Biochemist: Which surface of homogentisate 1,2-dioxygenase from Alphaproteobacteria does this antibody Fv cover?

The target: MLLAALLLAQTAPCTAMDANLPAPLAGWTSSAPHPGLMLGHATTLDISGYAAMSRTDFTVTEAGMYGVALDQGGWIDVAPKGRASLTSVGHGHGPECSTIRKIVRFALKPGVYTLTLSKLTKAPRVMLIRDGG

The starting binder: VH: QVQLVQSGAEVKKPGASVKVSCKASGYTFTGFEIHWVRQAPGQGLEWMGYIHPFFGWTKYAQNFQDRVTMTRDTSISTAYMELSRLRSDDTAVYYCARQIIYNGDSDFLAYWGQGTTVTVSS VL: DIVMSQSPSSLSASVGDRVTITCKSSQSLYIPEAGKDALAWYQQKPGKSPKLLIYWADKLESGVPDRFSGSGSGTDFTLTISSLQPEDFATYYCQQAGRGYTFGQGTKLEIK

The predicted pose of the binder on its target:
């Protein structure tokens, strides 16, 4: 029994990507019902080919901590519309065995924001999440 | 200013467990991963894993997967590393470290705790 | 598993010398999305914690003297100290962060 368990741990750490995402990330495997960024739902945004960028606006209705999950490297900037980019308050990897490469977190007040993704290598899959606390 | 302060030295017997603490200050604790790295006497650095302090999820080096547990208590800005079934070759200095602030794909360890010596002897 | 090999294992040099330390990885450390190599260099003095010197192969960390520089790409990387100072006595480690996190075995630099 111990030997069999050890062999299984060594041979197959991930059987399917995104199969067992933590609850806050459950929307990663589904698409938003509408084009664009929708809280808790992943979407694939258009990319400017020669600029390697994507820009989209979104609205925050409740103050809190928000995360931007992204499926690749690159840069995540969030700015109040018409203003300078905010300093992020957190950064980290997505969970193991997921296609989420990173999550960057921002403290946001109600208002309209521009999400700018840059240094992209492919059309970005992205999701806005709201942290519980 | 970012500071990581670790718990004091430990002496353990083979088969026991040790839990090292790392208290963070000078930044938002939940905003950055905490890594654990050890160094046996006269040896190089060995990465053990990290914890995401906000979500609590972890990634462990394969060599430690079955013996290490990394946790945190966000109310006191403290990360923990517990190593079980200790062997004499687990004698080392254990460091916690925080990633540099960066929006890129890879993390590098800019801030280090002072280290915690763990001695495992019969 | 990416294996990191440093050379030399140790060396002695005089104050003012140009010193180079090499690091080789078993796999490319290039990250296409970043356009950079996931390689760092650390300095560690006896009894002290490691200190980050260089990240992304060639980017100097804040507060590190400009006599330190990093170069290389793919699998071959070099740390250079252009004019060795007495305080540069230490052990130097490279570290990959492309797939997991692995350190080289270290290079001990002794000052004559």
């Amino acid at each position: 029994m111990l030997l069999a368990a050890l062999l299984l741990a060594q041979t197959a750490p991930c059987t399917a990507m995104d199969a067992n995402l933590p609850a806050p990330l459950a929307g990663w495997t589904s698409s938003a019902p509408h084009p664009g960024l929708m809280l808790g739902h992943a979407t694939t945004l258009d990319i400017s080919g020669y600029a390697a960028m994507s820009r989209t606006d979104f609205t925050v209705t409740e103050a809190g901590m928000y995360g931007v999950a992204l499926d690749q490297g690159g840069w995540i900037d969030v700015a109040p519309k018409g203003r300078a980019s905010l300093t992020s308050v957190g950064h980290g990897h997505g969970p193991e065995c997921s296609t989420i490469r990173k999550i960057v977190r921002f403290a946001l007040k109600p208002g309209v924001y521009t999400l700018t993704l840059s240094k992209l290598t492919k059309a970005p899959r992205v999701m806005l999440i709201r942290d519980g606390g | 200013q970012v500071q990581l302060v670790q718990s004091g030295a430990e002496v353990k017997k083979p088969g026991a467990s040790v839990k090292v603490s790392c208290k963070a200050s000078g930044y938002t604790f939940t905003g950055f991963e905490i890594h654990w790295v050890r160094q046996a006497p006269g040896q190089g650095l060995e990465w053990m894993g990290y914890i995401h302090p906000f979500f609590g999820w972890t990634k462990y080096a394969q060599n430690f997967q079955d013996r290490v547990t990394m946790t945190r208590d966000t109310s006191i800005s403290t990360a923990y590393m517990e190593l079980s079934r200790l062997r004499s070759d687990d004698t080392a200095v254990y460091y916690c470290a925080r990633q540099i602030i960066y929006n890129g794909d890879s993390d590098f360890l800019a801030y280090w705790g002072q280290g915690t010596t763990v001695t495992v002897s019969s | 598993d990416i294996v990191m090999s440093q050379s030399p294992s140790s060396l002695s040099a005089s104050v003012g010398d140009r010193v180079t330390i090499t690091c080789k990885s078993s796999q490319s450390l290039y990250i296409p999305e970043a356009g950079k190599d996931a390689l760092a260099w650390y300095q560690q003095k006896p009894g002290k914690s490691p200190k980050l010197l260089i990240y992304w192969a060639d980017k100097l960390e804040s507060g590190v003297p400009d006599r330190f520089s990093g170069s290389g790409s793919g699998t071959d990387f070099t740390l250079t100290i252009s004019s060795l100072q007495p305080e540069d006595f230490a052990t130097y480690y490279c570290q990959q962060a492309g797939r997991g996190y692995t350190f080289g075995q270290g290079t001990k630099l002794e000052i004559k």

Structural biologist: It covers the target strand from V89 to G92, the following loop around H93, and neighbouring strands bearing W75 and R101 to R105. Binder residues carry HC or LC for heavy or light chain, and unprefixed residues are the target's. Each chain is numbered sequentially. All structures and outcomes here are computed, not measured.

Biochemist: Tell me if HC E33D/N103S/G104T compromises binding.

Structural biologist: In the parent, meaning the best design so far, HC E33 hydrogen-bonds to H93, HC N103 to I76 and K102, and HC G104 to H91. Yes, predicted binding is severely compromised. The variant has no reliable pose, but the shorter aspartate and serine may fall short of their partners.

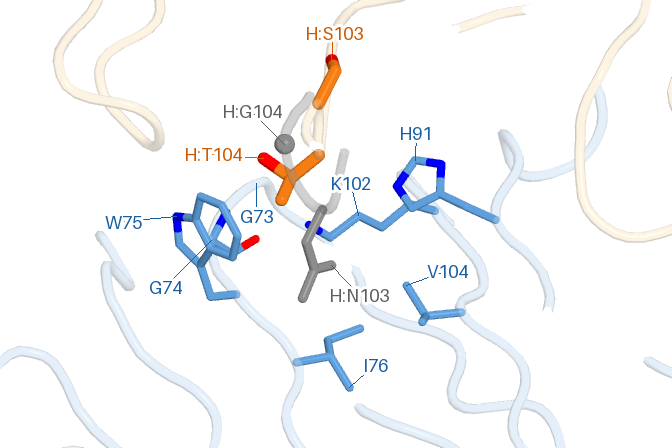
HC N103S/G104T is overlaid on the parent's pose near W75, I76 and H91, with old side chains gray, new ones orange and target residues blue. Dashes in these pictures mark polar contacts in a single prediction; a bond that most other predictions lack is treated as absent in the text.

Biochemist: Say whether HC G31L raises binding.

Structural biologist: HC G31 makes a backbone-to-backbone hydrogen bond with H91. The mutation lowers predicted binding. No dependable placement emerges, so the contacts don't explain why leucine loses in this parent.

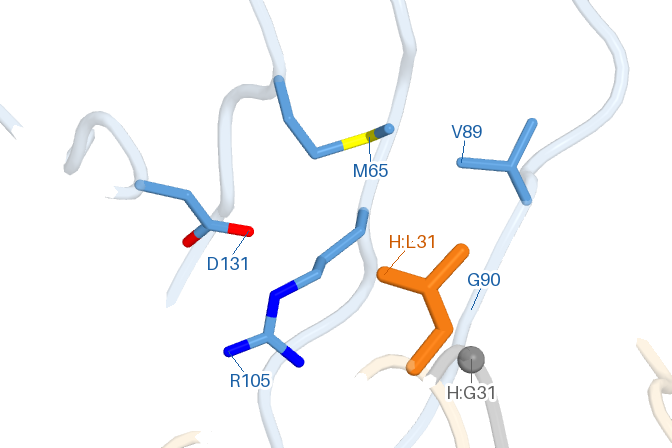
HC G31L is shown with M65, V89 and R105.

Biochemist: Does HC T30P/E33Q with LC E33D reduce affinity for the target?

Structural biologist: The HC T30 backbone bonds to R105, HC E33 holds H93, and LC E33 rests against G73 and T121. Yes, predicted affinity drops sharply. The pose is uncertain; proline could constrain the first heavy-chain loop, and glutamine removes a charge that may suit H93.

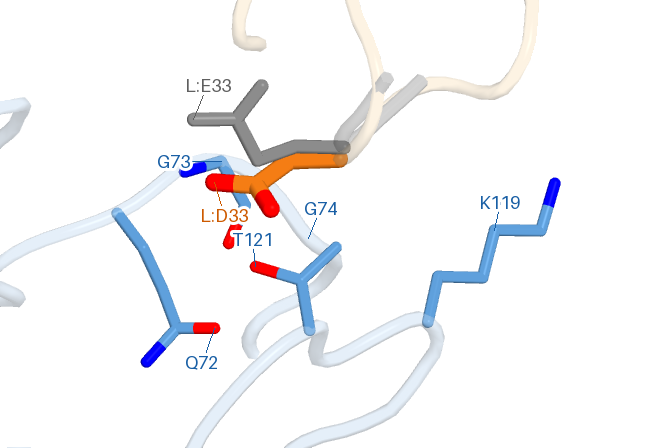
LC E33D is overlaid on the parent's pose beside G73 and T121.

Biochemist: Tell me if HC T30W/G104Y with LC Y101P compromises binding.

Structural biologist: HC T30 and HC G104 bond through their backbones to R105 and H91, respectively, while LC Y101 bonds to H93. Yes, modelled binding suffers greatly. Without a settled pose, I can only suggest that the added rings crowd the interface and that proline cannot replace tyrosine's hydrogen bond.

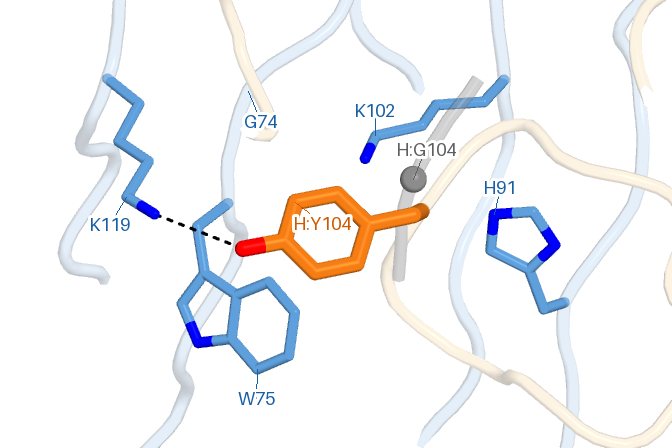
HC G104Y appears with W75, H91 and K102.

Biochemist: Say whether HC G31L/F54D/N103E raises binding.

Structural biologist: HC G31 pairs with H91, HC F54 lies against R105 and D131, and HC N103 leans on W75. It doesn't; predicted binding is far lower. The geometry is unresolved, though aspartate might repel D131, and a glutamate side chain cannot donate a hydrogen bond to the I76 backbone.

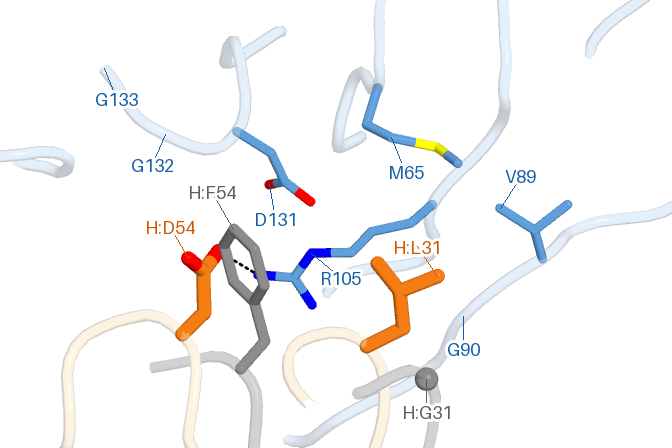
HC G31L/F54D is shown with V89, R105 and D131.

Biochemist: Does HC T30I/Y50A/F55I reduce affinity?

Structural biologist: HC T30 bonds to R105, HC Y50 presses against H93, and HC F55 covers I103. Yes, computed affinity falls steeply. There is no trustworthy pose, but removing both aromatic rings plausibly leaves those surfaces poorly covered.

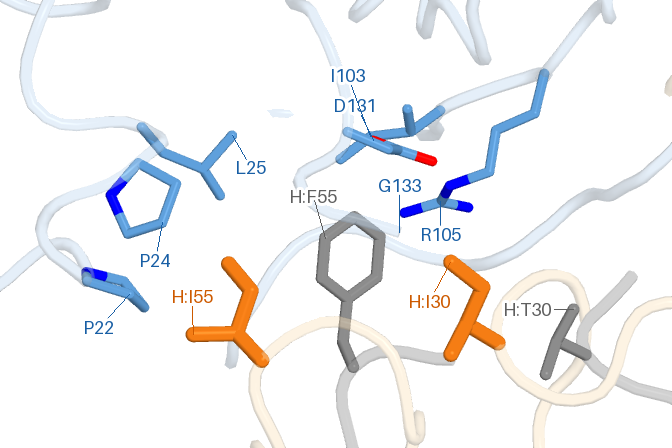
HC T30I/F55I is drawn with P24, I103 and R105.

Biochemist: Tell me if HC T28W/Y102L/D105Q compromises binding.

Structural biologist: HC T28 grazes V89, HC Y102 contacts W75, and HC D105 forms a salt bridge with R101. Yes, binding is predicted to be much weaker. Losing the charge pair may contribute, although the variant cannot be placed reliably.

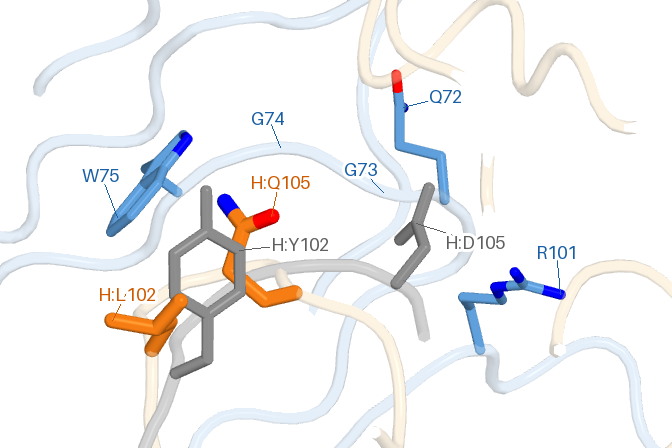
HC Y102L/D105Q is overlaid on the parent's pose near W75 and R101.

Biochemist: Say whether HC T30R/F55W/D105S raises binding.

Structural biologist: The original residues meet R105, I103 and R101, respectively. It doesn't; it lowers predicted binding. The pose is again doubtful, but arginine would bring positive charge near R105, and serine cannot keep the salt bridge.

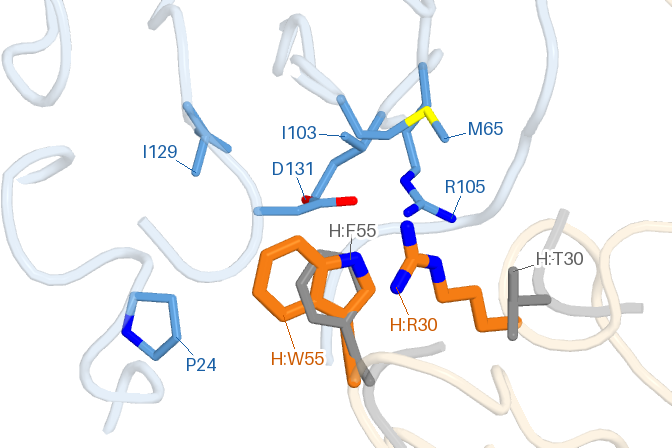
HC T30R/F55W appears with I103, R105 and I129.

Biochemist: Does HC E33L/Y50F/F54W reduce affinity?

Structural biologist: HC E33 bonds to both the backbone and ring of H93, HC Y50 flanks that histidine, and HC F54 touches R105 and D131. Yes, expected affinity is greatly reduced. No clear pose results. Leucine's side chain cannot hydrogen-bond, which is a likely cost, though the aromatic swaps could also matter.

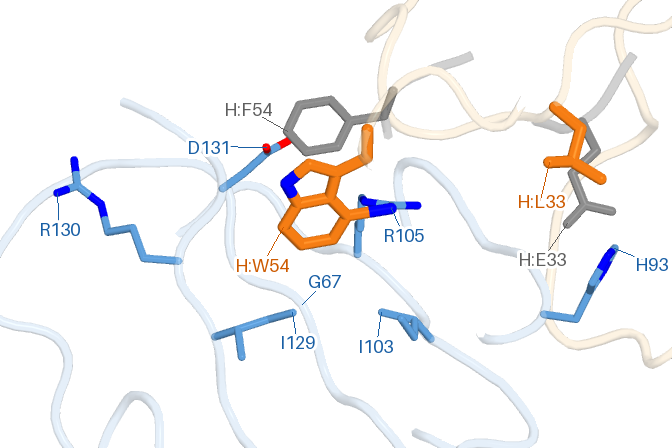
HC E33L/F54W is shown with H93, R105 and D131.

Biochemist: Tell me if HC E33Q/D105L with LC E33Y compromises binding.

Structural biologist: HC E33 engages H93, HC D105 pairs with R101, and LC E33 sits by G73 and T121. Yes, predicted binding is badly compromised. The new contacts are uncertain, but every mutation removes a carboxylate, probably a poor match for a surface presenting histidine and arginine.

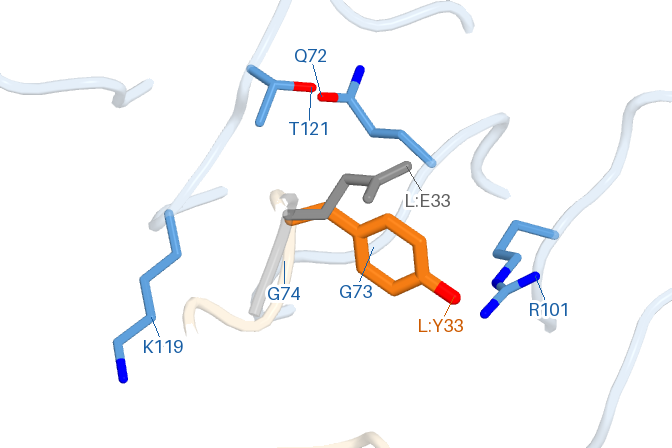
LC E33Y is overlaid on the parent's pose near G73, R101 and T121.

Biochemist: Say whether HC F54H raises binding.

Structural biologist: HC F54, in the second heavy-chain loop, lays its nonpolar ring against the charged R105 and D131. The mutation does raise predicted binding. Histidine keeps that packing and adds a hydrogen bond to D131, so a polar ring seems to suit these neighbours here. This variant becomes the parent.

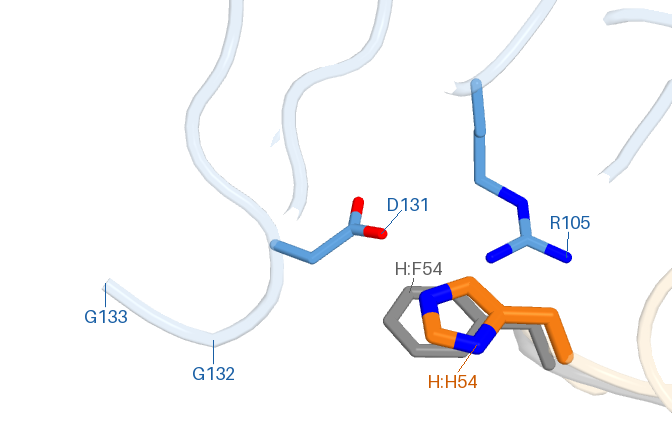
HC F54H is drawn beside R105 and D131.

Biochemist: Does HC Y50N/H54Q/G104S reduce affinity?

Structural biologist: In this parent, HC Y50 both touches and hydrogen-bonds to H93, HC H54 bonds to D131, and HC G104 only brushes H91 and K102. Yes, modelled affinity is far lower. With no firm pose, my inference is that the amides keep polarity but lose the packing surface of the rings.

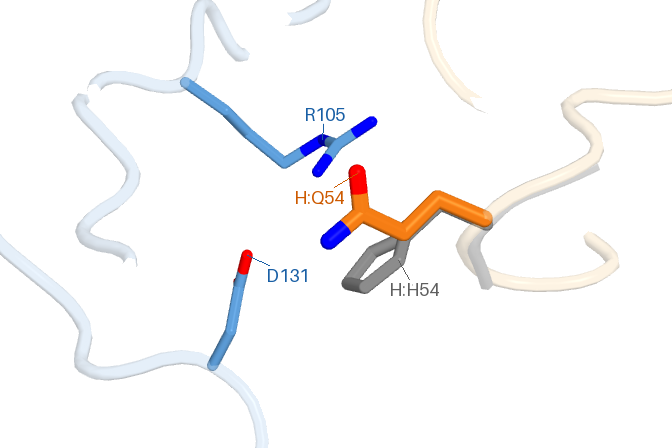
HC H54Q is overlaid on the parent's pose beside R105 and D131.

Biochemist: Tell me if HC W57D/Y102M with LC E33Q compromises binding.

Structural biologist: HC W57 spans P22, L25, G94, P95 and I103, while HC Y102 now lacks a persistent contact. LC E33 bonds to the G73 backbone and forms a salt bridge with R101. Yes, predicted binding weakens greatly. Placement is unreliable, but aspartate would put a charge on a largely nonpolar patch, and glutamine would forfeit the salt bridge.

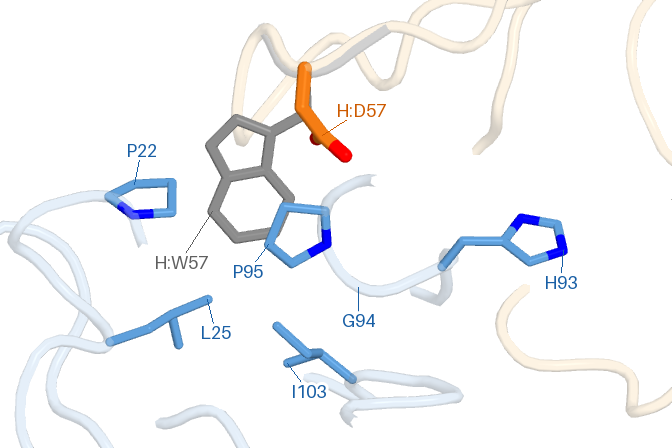
HC W57D is overlaid on the parent's pose near L25, P95 and I103.

Biochemist: Say whether HC F32Y/E33T with LC E33D raises binding.

Structural biologist: HC F32 skims H91, HC E33 holds G92 and H93, and LC E33 reaches G73, G74 and R101. It doesn't; computed binding is much lower. No convincing pose emerges. Both glutamates give way to shorter residues, so lost reach may matter even where charge is kept.

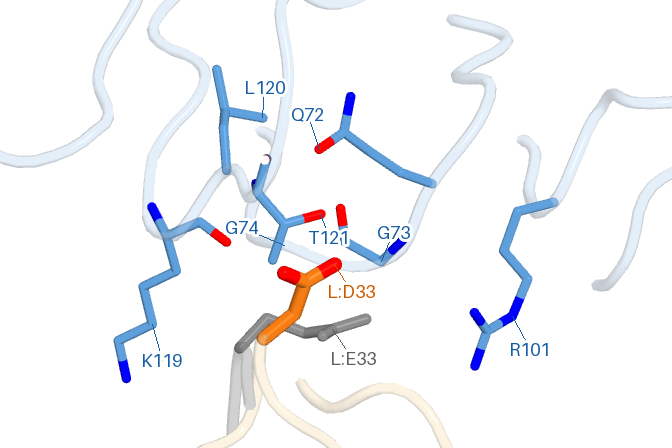
LC E33D is overlaid on the parent's pose near G73, G74 and R101.

Biochemist: Does HC W57Y/Y102S/N103Q reduce affinity?

Structural biologist: HC W57 covers the patch around P95, HC Y102 has no stable partner, and HC N103 touches W75 and bonds to the I76 backbone. No, it raises predicted affinity greatly. HC Y57 still lies on G94 and P95 and hydrogen-bonds to the backbone of H93 and G94. The HC S102 backbone bonds to H91. HC Q103 keeps the I76 bond, fits against W75, I76 and V104, and bonds through its backbone to K102.

Elsewhere, HC F32 gains contact with V89 and G90, and HC F55 with P24, while HC Y50 loses its hydrogen bond to H93 and HC H52 its packing against G92. New backbone bonds and glutamine's longer reach may explain the gain, but no mutation can be credited alone. All three carry forward into the parent.

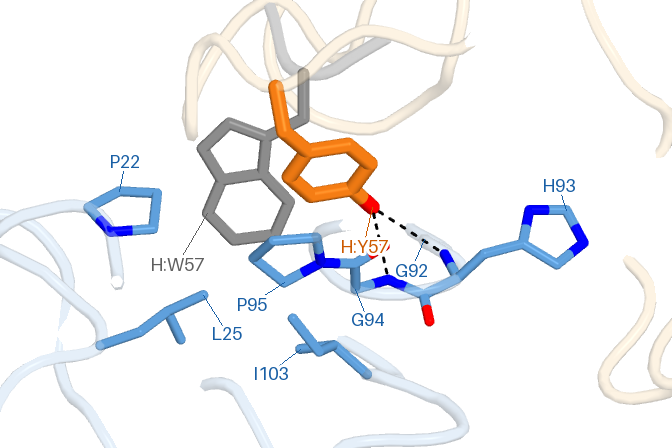
HC W57Y is shown with H93, G94 and P95.

Biochemist: Tell me if HC G31L/H54F/G104A compromises binding.

Structural biologist: HC G31 pairs with the H91 backbone, HC H54 touches R105 and bonds to D131, and HC G104 just reaches W75 and K102. It doesn't; it strengthens predicted binding. HC L31 keeps the backbone bond and nestles against M65, V89 and R105. HC F54 meets P24 and D131 without the hydrogen bond, and HC A104 rests on W75.

HC H52 and HC D105 gain bonds to H91 and H93, respectively, and LC E33 gains contact with G74. HC Q99 and HC S102 lose their bonds to H91, and HC F32 leaves V89. Added nonpolar packing may outweigh the losses. Yet HC G31L alone loses in the starting design, where histidine also beats phenylalanine at HC 54, so these preferences probably depend on the surrounding residues. This variant is kept.

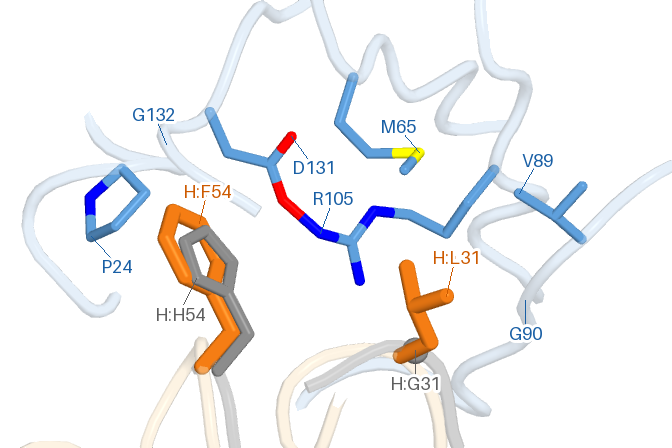
HC G31L/H54F appears with P24, M65, V89, R105 and D131.

Biochemist: Which design is best overall?

Structural biologist: That last variant, which has a confidently modelled interface and is predicted to bind far better than the start. It carries HC G31L/W57Y/Y102S/N103Q/G104A, with HC F54 restored and the light chain unchanged.

Its sequence: VH: QVQLVQSGAEVKKPGASVKVSCKASGYTFTLFEIHWVRQAPGQGLEWMGYIHPFFGYTKYAQNFQDRVTMTRDTSISTAYMELSRLRSDDTAVYYCARQIISQADSDFLAYWGQGTTVTVSS VL: DIVMSQSPSSLSASVGDRVTITCKSSQSLYIPEAGKDALAWYQQKPGKSPKLLIYWADKLESGVPDRFSGSGSGTDFTLTISSLQPEDFATYYCQQAGRGYTFGQGTKLEIK

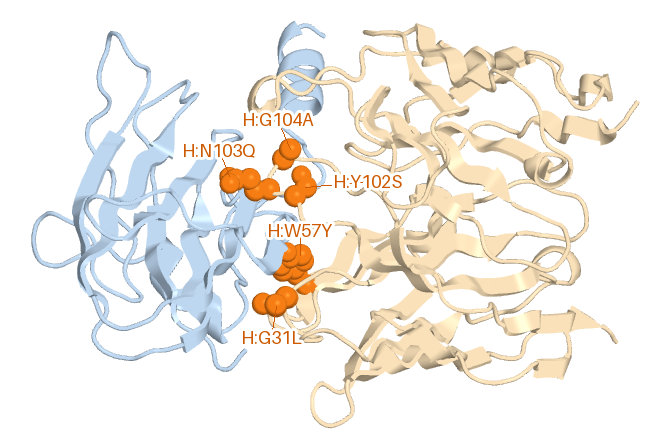
The whole final complex shows the target in pale blue and the binder in pale orange, with side chains that differ from the start as orange spheres.

Biochemist: What does this target want from a binder?

Structural biologist: The predictions favor acidic and aromatic side chains around H93, supplied by HC E33, HC Y50, HC D105, HC D107 and LC Y101. They also favor complementary charges, with HC D105 facing R101 and HC K59 facing E96. Exposed target backbone suits hydrogen-bonding partners such as tyrosine at HC 57 and glutamine at HC 103. Nonpolar patches suit phenylalanine at HC 55 and, in the final setting, leucine at HC 31 and a small alanine at HC 104. HC 54 accommodates histidine or phenylalanine, depending on context.

They argue against replacing HC E33, HC D105 or LC E33, stripping the rings from HC 50 or HC 55, placing aspartate at HC 54 or HC 57, and putting a bulky residue at HC 104. Those cautions come from combined mutations, so the cost of each alone remains uncertain.